Q: What are the two sequences?

A: The target is a bacterial endonuclease/exonuclease/phosphatase family protein, possibly a single domain of it: MVKLIAWNIARRAEAWRYLLDTDADVALLQEAAAPPADVARRLDIDPAPWQTAGAGVNRTWRAATVRLSSRVEVQWVESKPVADASPGELAVSRPGTLSAAIVTPPNGRPFVVASMYAPWERPHATTESR

The starting binder is a 122-residue nanobody: QVQLVESGGGSVQPGESLRLSCQASGRTFSDLIMAWYRQAPGKQRELVARITSDGRTDYGDSAWGRFTISRDNTRNTVYLQMTSLNVEDTAVYYCNGRHPRIPIKHFGEEYWGRGTQVTVSS

Here is the predicted structure of the unmutated complex.
């Protein structure tokens, strides 16, 4: 069984340290600023830049999916601005608002997870889990 | 495309060591997460060791403390140093590569070698 955490960490660095101590396998984060360097070397994190594109101002936080345990494998899905996307690429209106990944459990079928920040949507991020 | 070829398998006695090598062909080796898996007869394939493109490692439970994964990006090679081998380590060992980030049209794409047999017997 794969255990997921969904969490809006509001750019707090201490939330990252909490994730190191959890028994979960994957985290789906919103409003994540870059982790402390010691945390970053212990977790596999969506390799996208730590920013969200905005009108006139880029933010230094984004949605992120994180591999927390060796029990699963994770591949992140590339996304690009709609203007730059080619056929077969995932297009988003603002880079940084989506982090999607393929999770492969031990001896199980892969499935997709996504963390998304959409300020116009209702705040029930659990509807975004698989 | 990436092709992976394992070598270094063979028969050894309990307590001995072996070093497996995996040679990658293709242009993107340095970007890959590389791993060793193994499958013993009648068992499911299991992770042995994993190494990211920047050298971070983690290990499956069966390998912890005894095996070491390493990589040489200039030779497009990943290694598994196995020590203190026992009969339960008898398996086919497979090299695996995957991009940490992929386009959706390549959903789940990864690369596998054909495997190399390791046999530990007294």
């Amino acid at each position: 069984m794969v255990k997921l955490i969904a969490w809006n960490i509001a750019r707090r660095a201490e939330a990252w340290r909490y994730l190191l101590d959890t028994d979960a396998d994957v985290a789906l984060l919103q409003e994540a600023a870059a982790p402390p360097a010691d945390v970053a070397r212990r977790l596999d994190i969506d390799p996208a830049p730590w920013q969200t594109a905005g009108a006139g101002v880029n933010r230094t936080w984004r949605a992120a999916t994180v591999r927390l345990s060796s029990r699963v494998e994770v591949q992140w899905v590339e996304s690009k601005p709609v203007a730059d996307a080619s056929p077969g690429e995932l297009a988003v209106s603002r880079p940084g608002t989506l982090s999607a990944a393929i999770v492969t459990p031990p001896n199980g079928r892969p499935f997709v997870v996504a963390s998304m920040y959409a300020p116009w949507e209702r705040p029930h991020a659990t509807t975004e889990s698989r | 495309q990436v092709q992976l070829v394992e070598s270094g398998g063979g028969s050894v006695q309990p307590g001995e060591s072996l070093r497996l090598s995996c040679q990658a062909s293709g242009r993107t080796f340095s970007d890959l997460i590389m791993a060793w898996y193994r499958q013993a007869p009648g068992k499911q394939r299991e992770l042995v060791a994993r190494i990211t493109s920047d050298g971070r490692t983690d290990y499956g439970d069966s390998a912890w403390g005894r095996f070491t994964i390493s990589r040489d990006n200039t030779r497009n090679t990943v290694y598994l140093q196995m020590t203190s081998l026992n009969v339960e380590d008898t398996a086919v060992y497979y090299c695996n590569g995957r991009h940490p980030r992929i386009p959706i049209k390549h959903f789940g794409e990864e690369y596998w070698g054909r495997g190399t047999q390791v046999t530990v017997s007294s």

Q: Where does the nanobody sit?

A: Its CDR3 runs along the target strand from Glu73 to Val77 and reaches the target's Pro47, Glu78, Ile102 and Val112. CDR2 faces a charged patch formed by the target's Arg41, Asp44, Arg67 and Glu73, and the framework touches the target's Asn107. Numbering is sequential along each chain and follows no antibody scheme. None of these binders has been made or assayed, so every structure and outcome here is computed.

Q: What is the verdict on P100K, in CDR3?

A: Beneficial, by prediction. The binder's Pro100 makes a backbone hydrogen bond with the target's Trp76. Lysine keeps it and also packs against the target's Pro47 and Trp76, probably helped by the long hydrocarbon stretch of its side chain. The binder's Arg101 gives up its packing on Trp76, while its Arg50 gains packing on the target's Glu73. This becomes the best design so far.

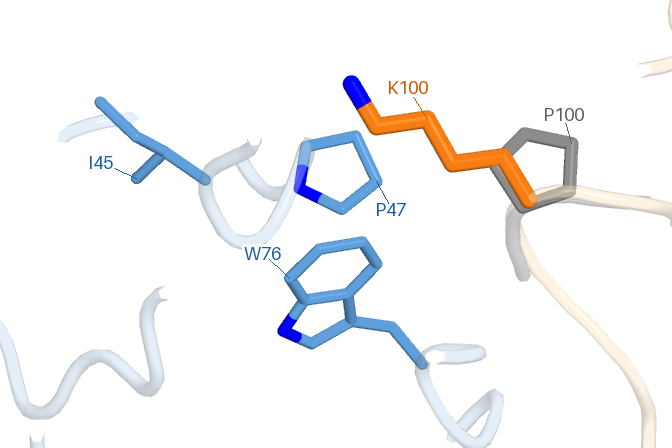
P100K beside the target's Ile45, Pro47 and Trp76, with the old side chain gray, the new one orange and target residues blue. Here and below, any dashes link polar atoms that lie close in one sampled model; a bond that most other predictions lack is treated as absent in the text.

Q: What is the binding verdict on H99P, next door?

A: Indifferent: no real change is predicted. The binder's His99 hydrogen-bonds through its backbone to the target's Gln75, and proline does the same, which suggests the histidine ring contributes little. The mutation is not kept.

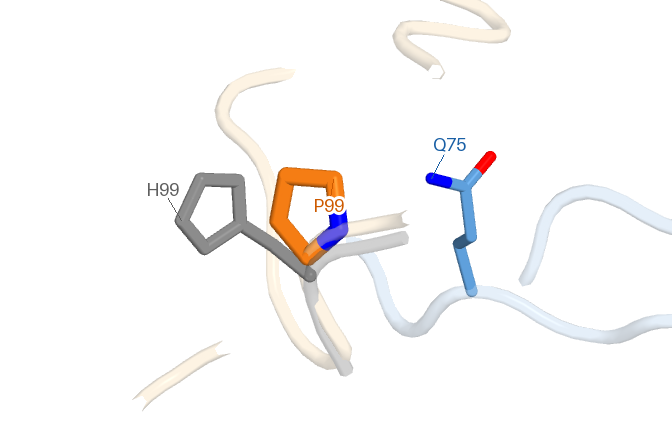
H99P beside the target's Gln75.

Q: Could D58L in CDR2, together with R98A in CDR3, boost predicted affinity?

A: No, predicted binding falls sharply. The binder's Asp58 forms a salt bridge with the target's Arg67, while its Arg98 forms one with Glu73 and packs on Glu73 and Gln75. Leucine and alanine cannot pair with charges, and the design has no reliable docked position. Either mutation or both could be responsible, and neither is kept.

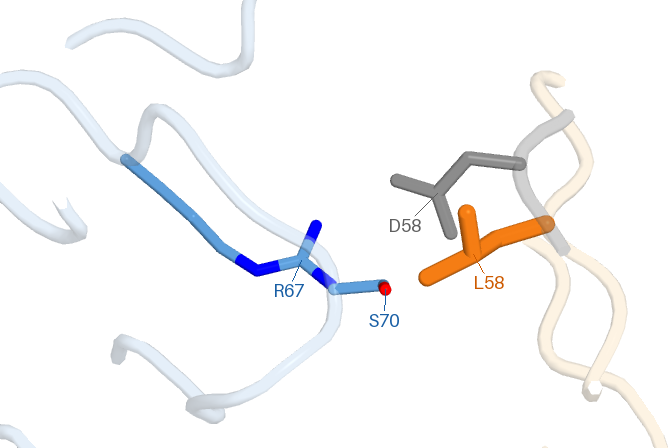
D58L beside the target's Arg67 and Ser70.

Q: Choose one label for I102P in CDR3: beneficial, detrimental or neutral.

A: Detrimental, and strongly so in the prediction. The binder's Ile102 packs on the target's Gln75 and the target's own Ile102, and its backbone hydrogen-bonds to the backbone of Trp76 and Glu78. With proline, no dependable complex emerges. Proline has no amide hydrogen to donate and restricts the backbone, so it probably breaks this strand-like pairing. Isoleucine stays.

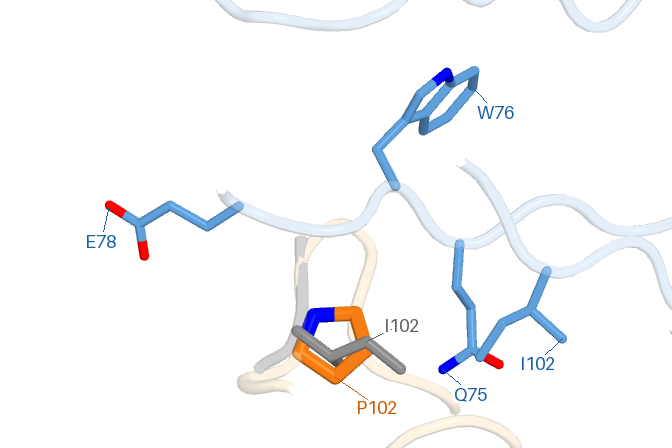
I102P beside the target's Gln75, Trp76, Glu78 and Ile102.

Q: Suppose R50H is introduced in CDR2. What happens to binding?

A: It is predicted to weaken greatly. The binder's Arg50 makes salt bridges with the target's Asp44 and Glu73, despite lying near the positive Arg67. Histidine still packs on Arg67 and Glu73 and hydrogen-bonds to Glu73, and the binder's Asp58 gains contact with the target's Ser70, but the salt bridges are gone. A shorter, mostly neutral side chain apparently cannot replace arginine between these acids, so Arg50 stays.

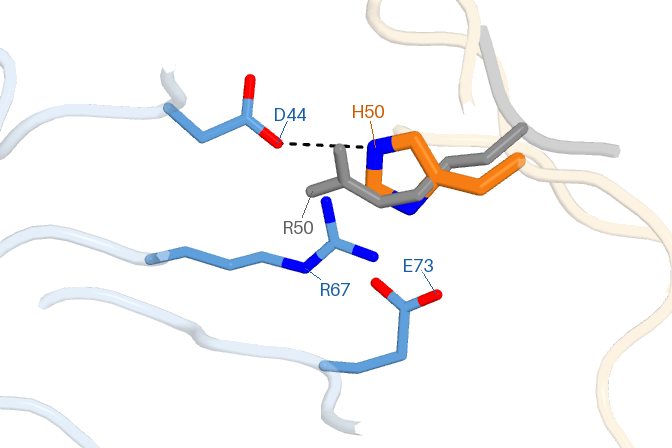
R50H beside the target's Asp44, Arg67 and Glu73.

Q: What is the verdict on D58E in CDR2 with K105S in CDR3?

A: Beneficial, as modelled. Glutamate keeps the salt bridge that the binder's Asp58 makes with the target's Arg67, and offers a longer reach. The binder's Lys105 has no stable contact, and serine only grazes the target's Gly88. The binder's Arg56 also stops packing on the target's Arg41. These contacts do not explain the gain, and neither mutation can be credited alone. Both join P100K in the best design so far.

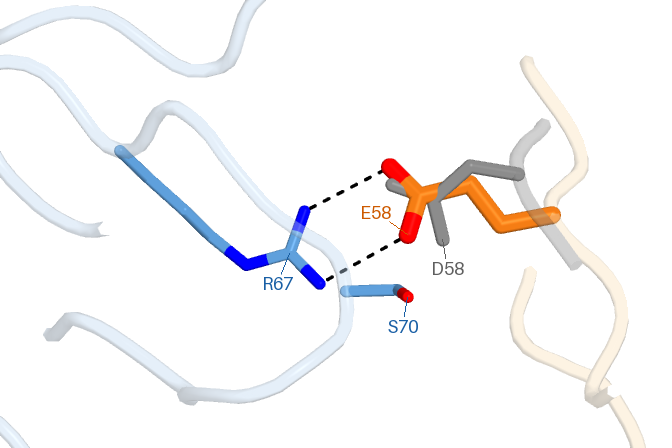
D58E beside the target's Arg67 and Ser70.

Q: What is the binding verdict on P103R with F107Q, both in CDR3?

A: Unfavorable: weaker binding is predicted. The binder's Pro103 only brushes the target's Glu78, whereas arginine packs on Glu89. The binder's Ile102 gains contact with the target's Val77, and its Ile104 gains packing and a backbone hydrogen bond with Gly88. However, the binder's Phe107 rests on a hydrophobic patch formed by the target's Ile102, Pro110 and Val112, and polar glutamine finds no lasting contact there. That loss plausibly outweighs the gains, though the mutations are not separated. Both are dropped.

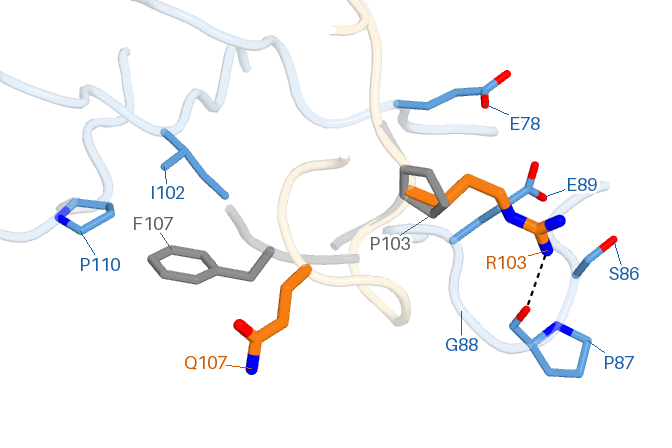
P103R and F107Q, with the target's Glu78, Gly88, Glu89, Ile102 and Pro110 among the residues drawn.

Q: Could R98Y, in CDR3, raise predicted affinity?

A: No, it is predicted to reduce binding. Tyrosine packs on the target's Glu73 and Gln75, as the binder's Arg98 does. The differences lie nearby: the binder's Arg50 loses its packing and salt bridge with Glu73, and the binder's Glu110 now sits close to that same negative charge. The bulky ring may disturb the charge pairing around Glu73. It is not kept.

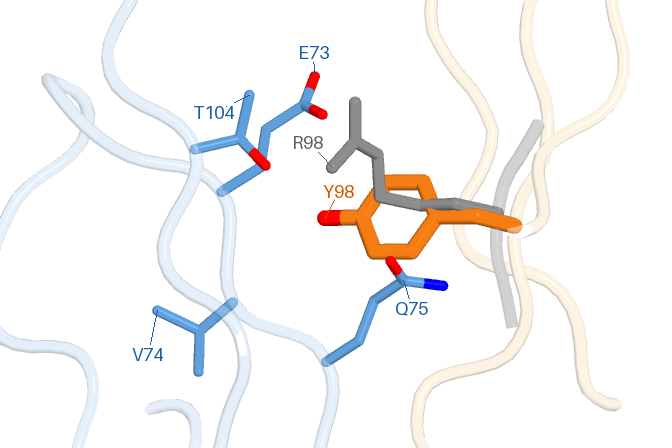
R98Y beside the target's Glu73, Val74, Gln75 and Thr104.

Q: Is R56Y, in CDR2, beneficial, detrimental or neutral?

A: Detrimental, by prediction. In the best design so far, the binder's Arg56 hydrogen-bonds to the backbone of the target's Arg41 and Arg42, packs on Arg42 and Leu43, and forms a salt bridge with Asp44, though it lies near Arg67. Tyrosine only skims Arg41 and Arg42. The binder's Lys100 picks up a salt bridge with Asp44, but this seemingly does not replace arginine's polar contacts. Arg56 stays.

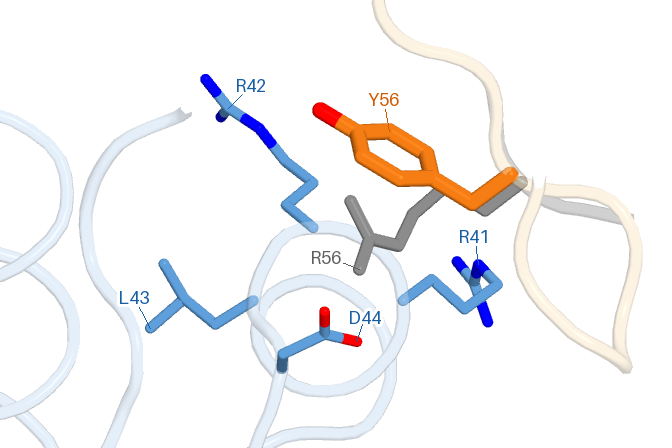
R56Y beside the target's Arg41, Arg42, Leu43 and Asp44.

Q: Suppose H99D and I102V go into CDR3 together. What happens?

A: Binding is expected to weaken. Aspartate keeps the backbone hydrogen bond from binder position 99 to the target's Gln75. Valine keeps the backbone pairing with Trp76 and Glu78 and the packing on Gln75, but being shorter than isoleucine, it no longer reaches the target's Ile102. The binder's Phe107 adds contact with the target's Phe111. The cost could come from the lost packing, from a new negative charge near an acidic surface, or from both. Neither mutation is kept.

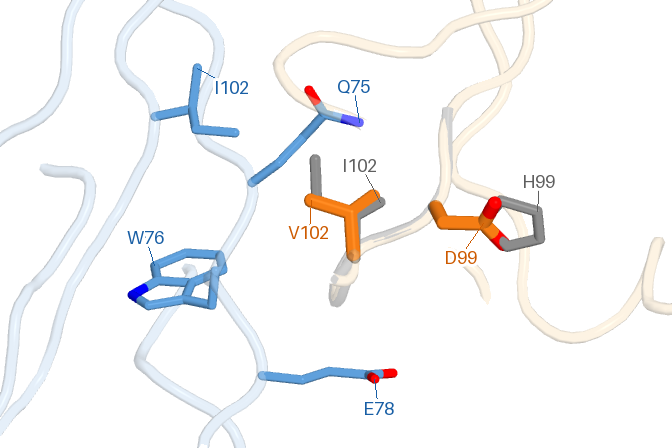
I102V and H99D beside the target's Gln75, Trp76, Glu78 and Ile102.

Q: What is the verdict on R56E with I102T?

A: Strongly detrimental in the prediction. Glutamate reverses the charge of the binder's Arg56, which pairs with the target's Asp44. Threonine puts a smaller, polar side chain where the binder's Ile102 packs on the target's Gln75 and Ile102. No trustworthy binding arrangement results, so repulsion and lost packing are only possible causes. Both mutations are set aside.

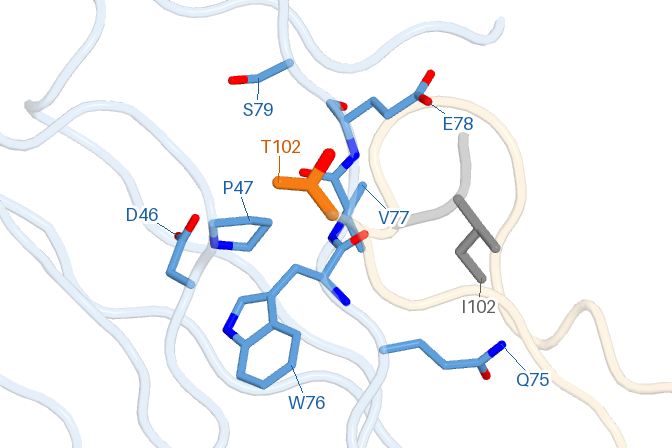
I102T laid onto the earlier design's pose, with the target's Pro47, Gln75, Trp76, Val77 and Glu78 among the residues drawn.

Q: What is the binding verdict on R50N with I102L?

A: Unfavorable: much weaker binding is expected. Neutral asparagine cannot make the salt bridges that the binder's Arg50 forms with the target's Asp44 and Glu73. Leucine is as hydrophobic as the binder's Ile102 but branches differently, which could alter its fit along the target strand. The design has no credible placement on the target. Given R50H, losing the arginine may be enough to explain this, leaving leucine's share unknown. Neither is kept.

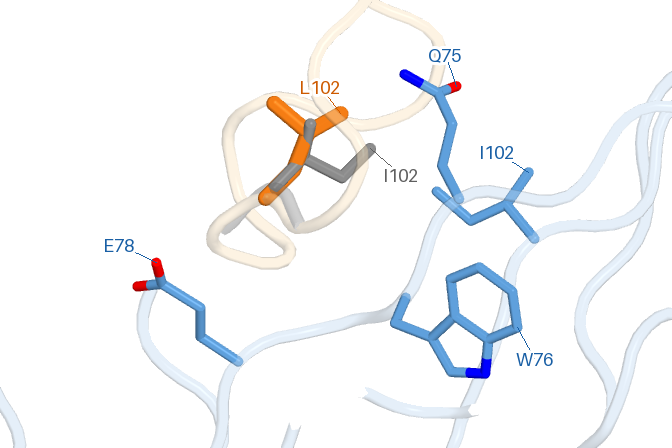
I102L beside the target's Gln75, Trp76, Glu78 and Ile102.

Q: Could R50N with R56Y strengthen predicted binding?

A: No, computed binding drops by a large margin. Both CDR2 arginines form salt bridges with the target's Asp44, and the binder's Arg50 also pairs with Glu73. With neutral replacements, the nanobody's position becomes uncertain. This fits the losses predicted when either arginine is replaced alone, and the best design so far stands.

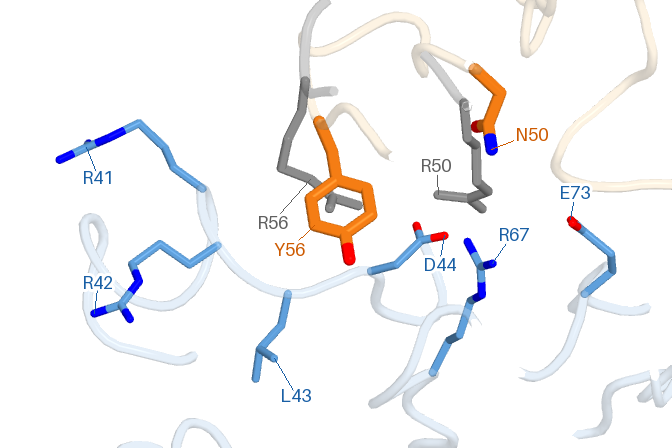
R56Y and R50N beside the target's Arg41, Arg42, Leu43, Asp44, Arg67 and Glu73.

Q: Which label fits R98G with R101V, both in CDR3: beneficial, detrimental or neutral?

A: Beneficial, by prediction. The binder's Arg98 packs on the target's Glu73 and Gln75, while glycine hardly touches Gln75. At binder position 101, valine keeps arginine's packing on the target's Pro47 and Glu78 and adds Trp76. Elsewhere, the binder's framework Tyr37 meets the target's Pro106, its Leu47 and Glu58 pack on Ser70, and its Arg56 is no longer close to the like-charged Arg67. Smaller side chains may let the nanobody settle more snugly, although neither mutation is assessed alone. Both enter the best design so far.

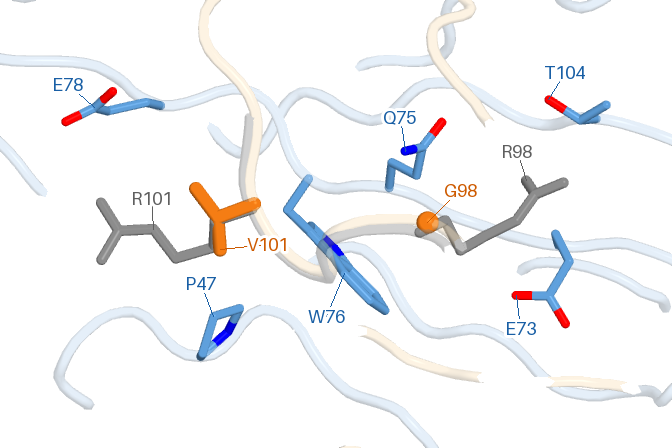
R101V and R98G, with the target's Pro47, Glu73, Gln75, Trp76 and Glu78 among the residues drawn.

Q: Suppose R56Y and I102L are introduced now. What happens to binding?

A: It is predicted to weaken greatly. The binder's Arg56 now only grazes the target's Arg41, while its Ile102 still packs on the target's Gln75 and Ile102 and pairs with the backbone of Trp76 and Glu78. With tyrosine and leucine, no convincing complex forms. R56Y alone costs less in an earlier design, which casts suspicion on leucine, but the backgrounds differ and I102L is never isolated. Neither is kept.

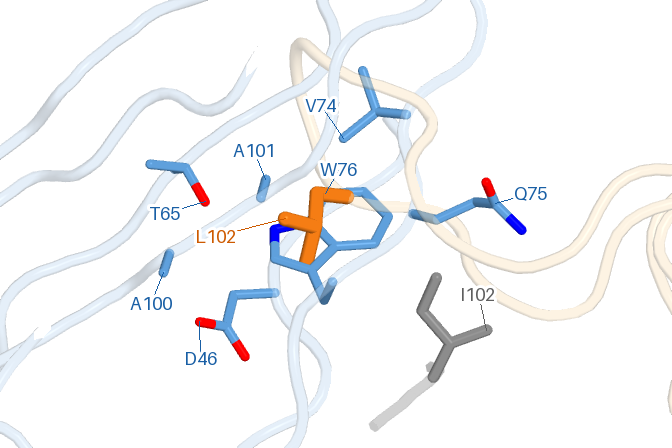
I102L laid onto the earlier design's pose, with the target's Val74, Gln75 and Trp76 among the residues drawn.

Q: Which design is best overall?

A: The one carrying D58E, R98G, P100K, R101V and K105S. Its interface is modelled with confidence, and its predicted binding is far better than the starting nanobody's.

Its sequence is: QVQLVESGGGSVQPGESLRLSCQASGRTFSDLIMAWYRQAPGKQRELVARITSDGRTEYGDSAWGRFTISRDNTRNTVYLQMTSLNVEDTAVYYCNGGHKVIPISHFGEEYWGRGTQVTVSS

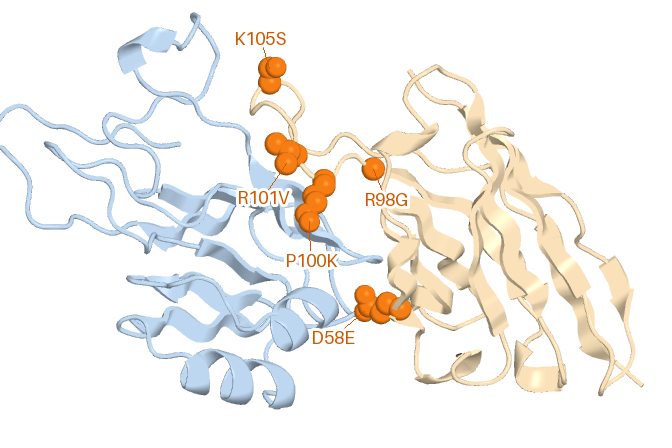
The whole final complex, with the target pale blue, the binder pale orange and the side chains that differ from the start as orange spheres.

Q: What does this target want from a binder?

A: The predictions favor a CDR3 whose backbone pairs with the target's Trp76 and Glu78 and hydrogen-bonds to Gln75. Binder position 102 is central, and every design that replaces its isoleucine fares worse. Lysine at 100 and, alongside Gly98, valine at 101 suit the surface around the target's Pro47 and Trp76. Phenylalanine at 107 appears to suit the hydrophobic patch of the target's Ile102, Pro110, Phe111 and Val112.

In CDR2, the predictions favor arginine at 50 for the target's Asp44 and Glu73, and an acidic residue at 58 for Arg67. Arginine also fares best at 56, although its contacts vary between designs.

Binder position 99 tolerates proline, and 98 need not be arginine. The changes to avoid are proline at 102, tyrosine at 56 or 98 and loss of the positive charge at 50, and, less certainly, a polar residue at 107 or a hydrophobic one at 58.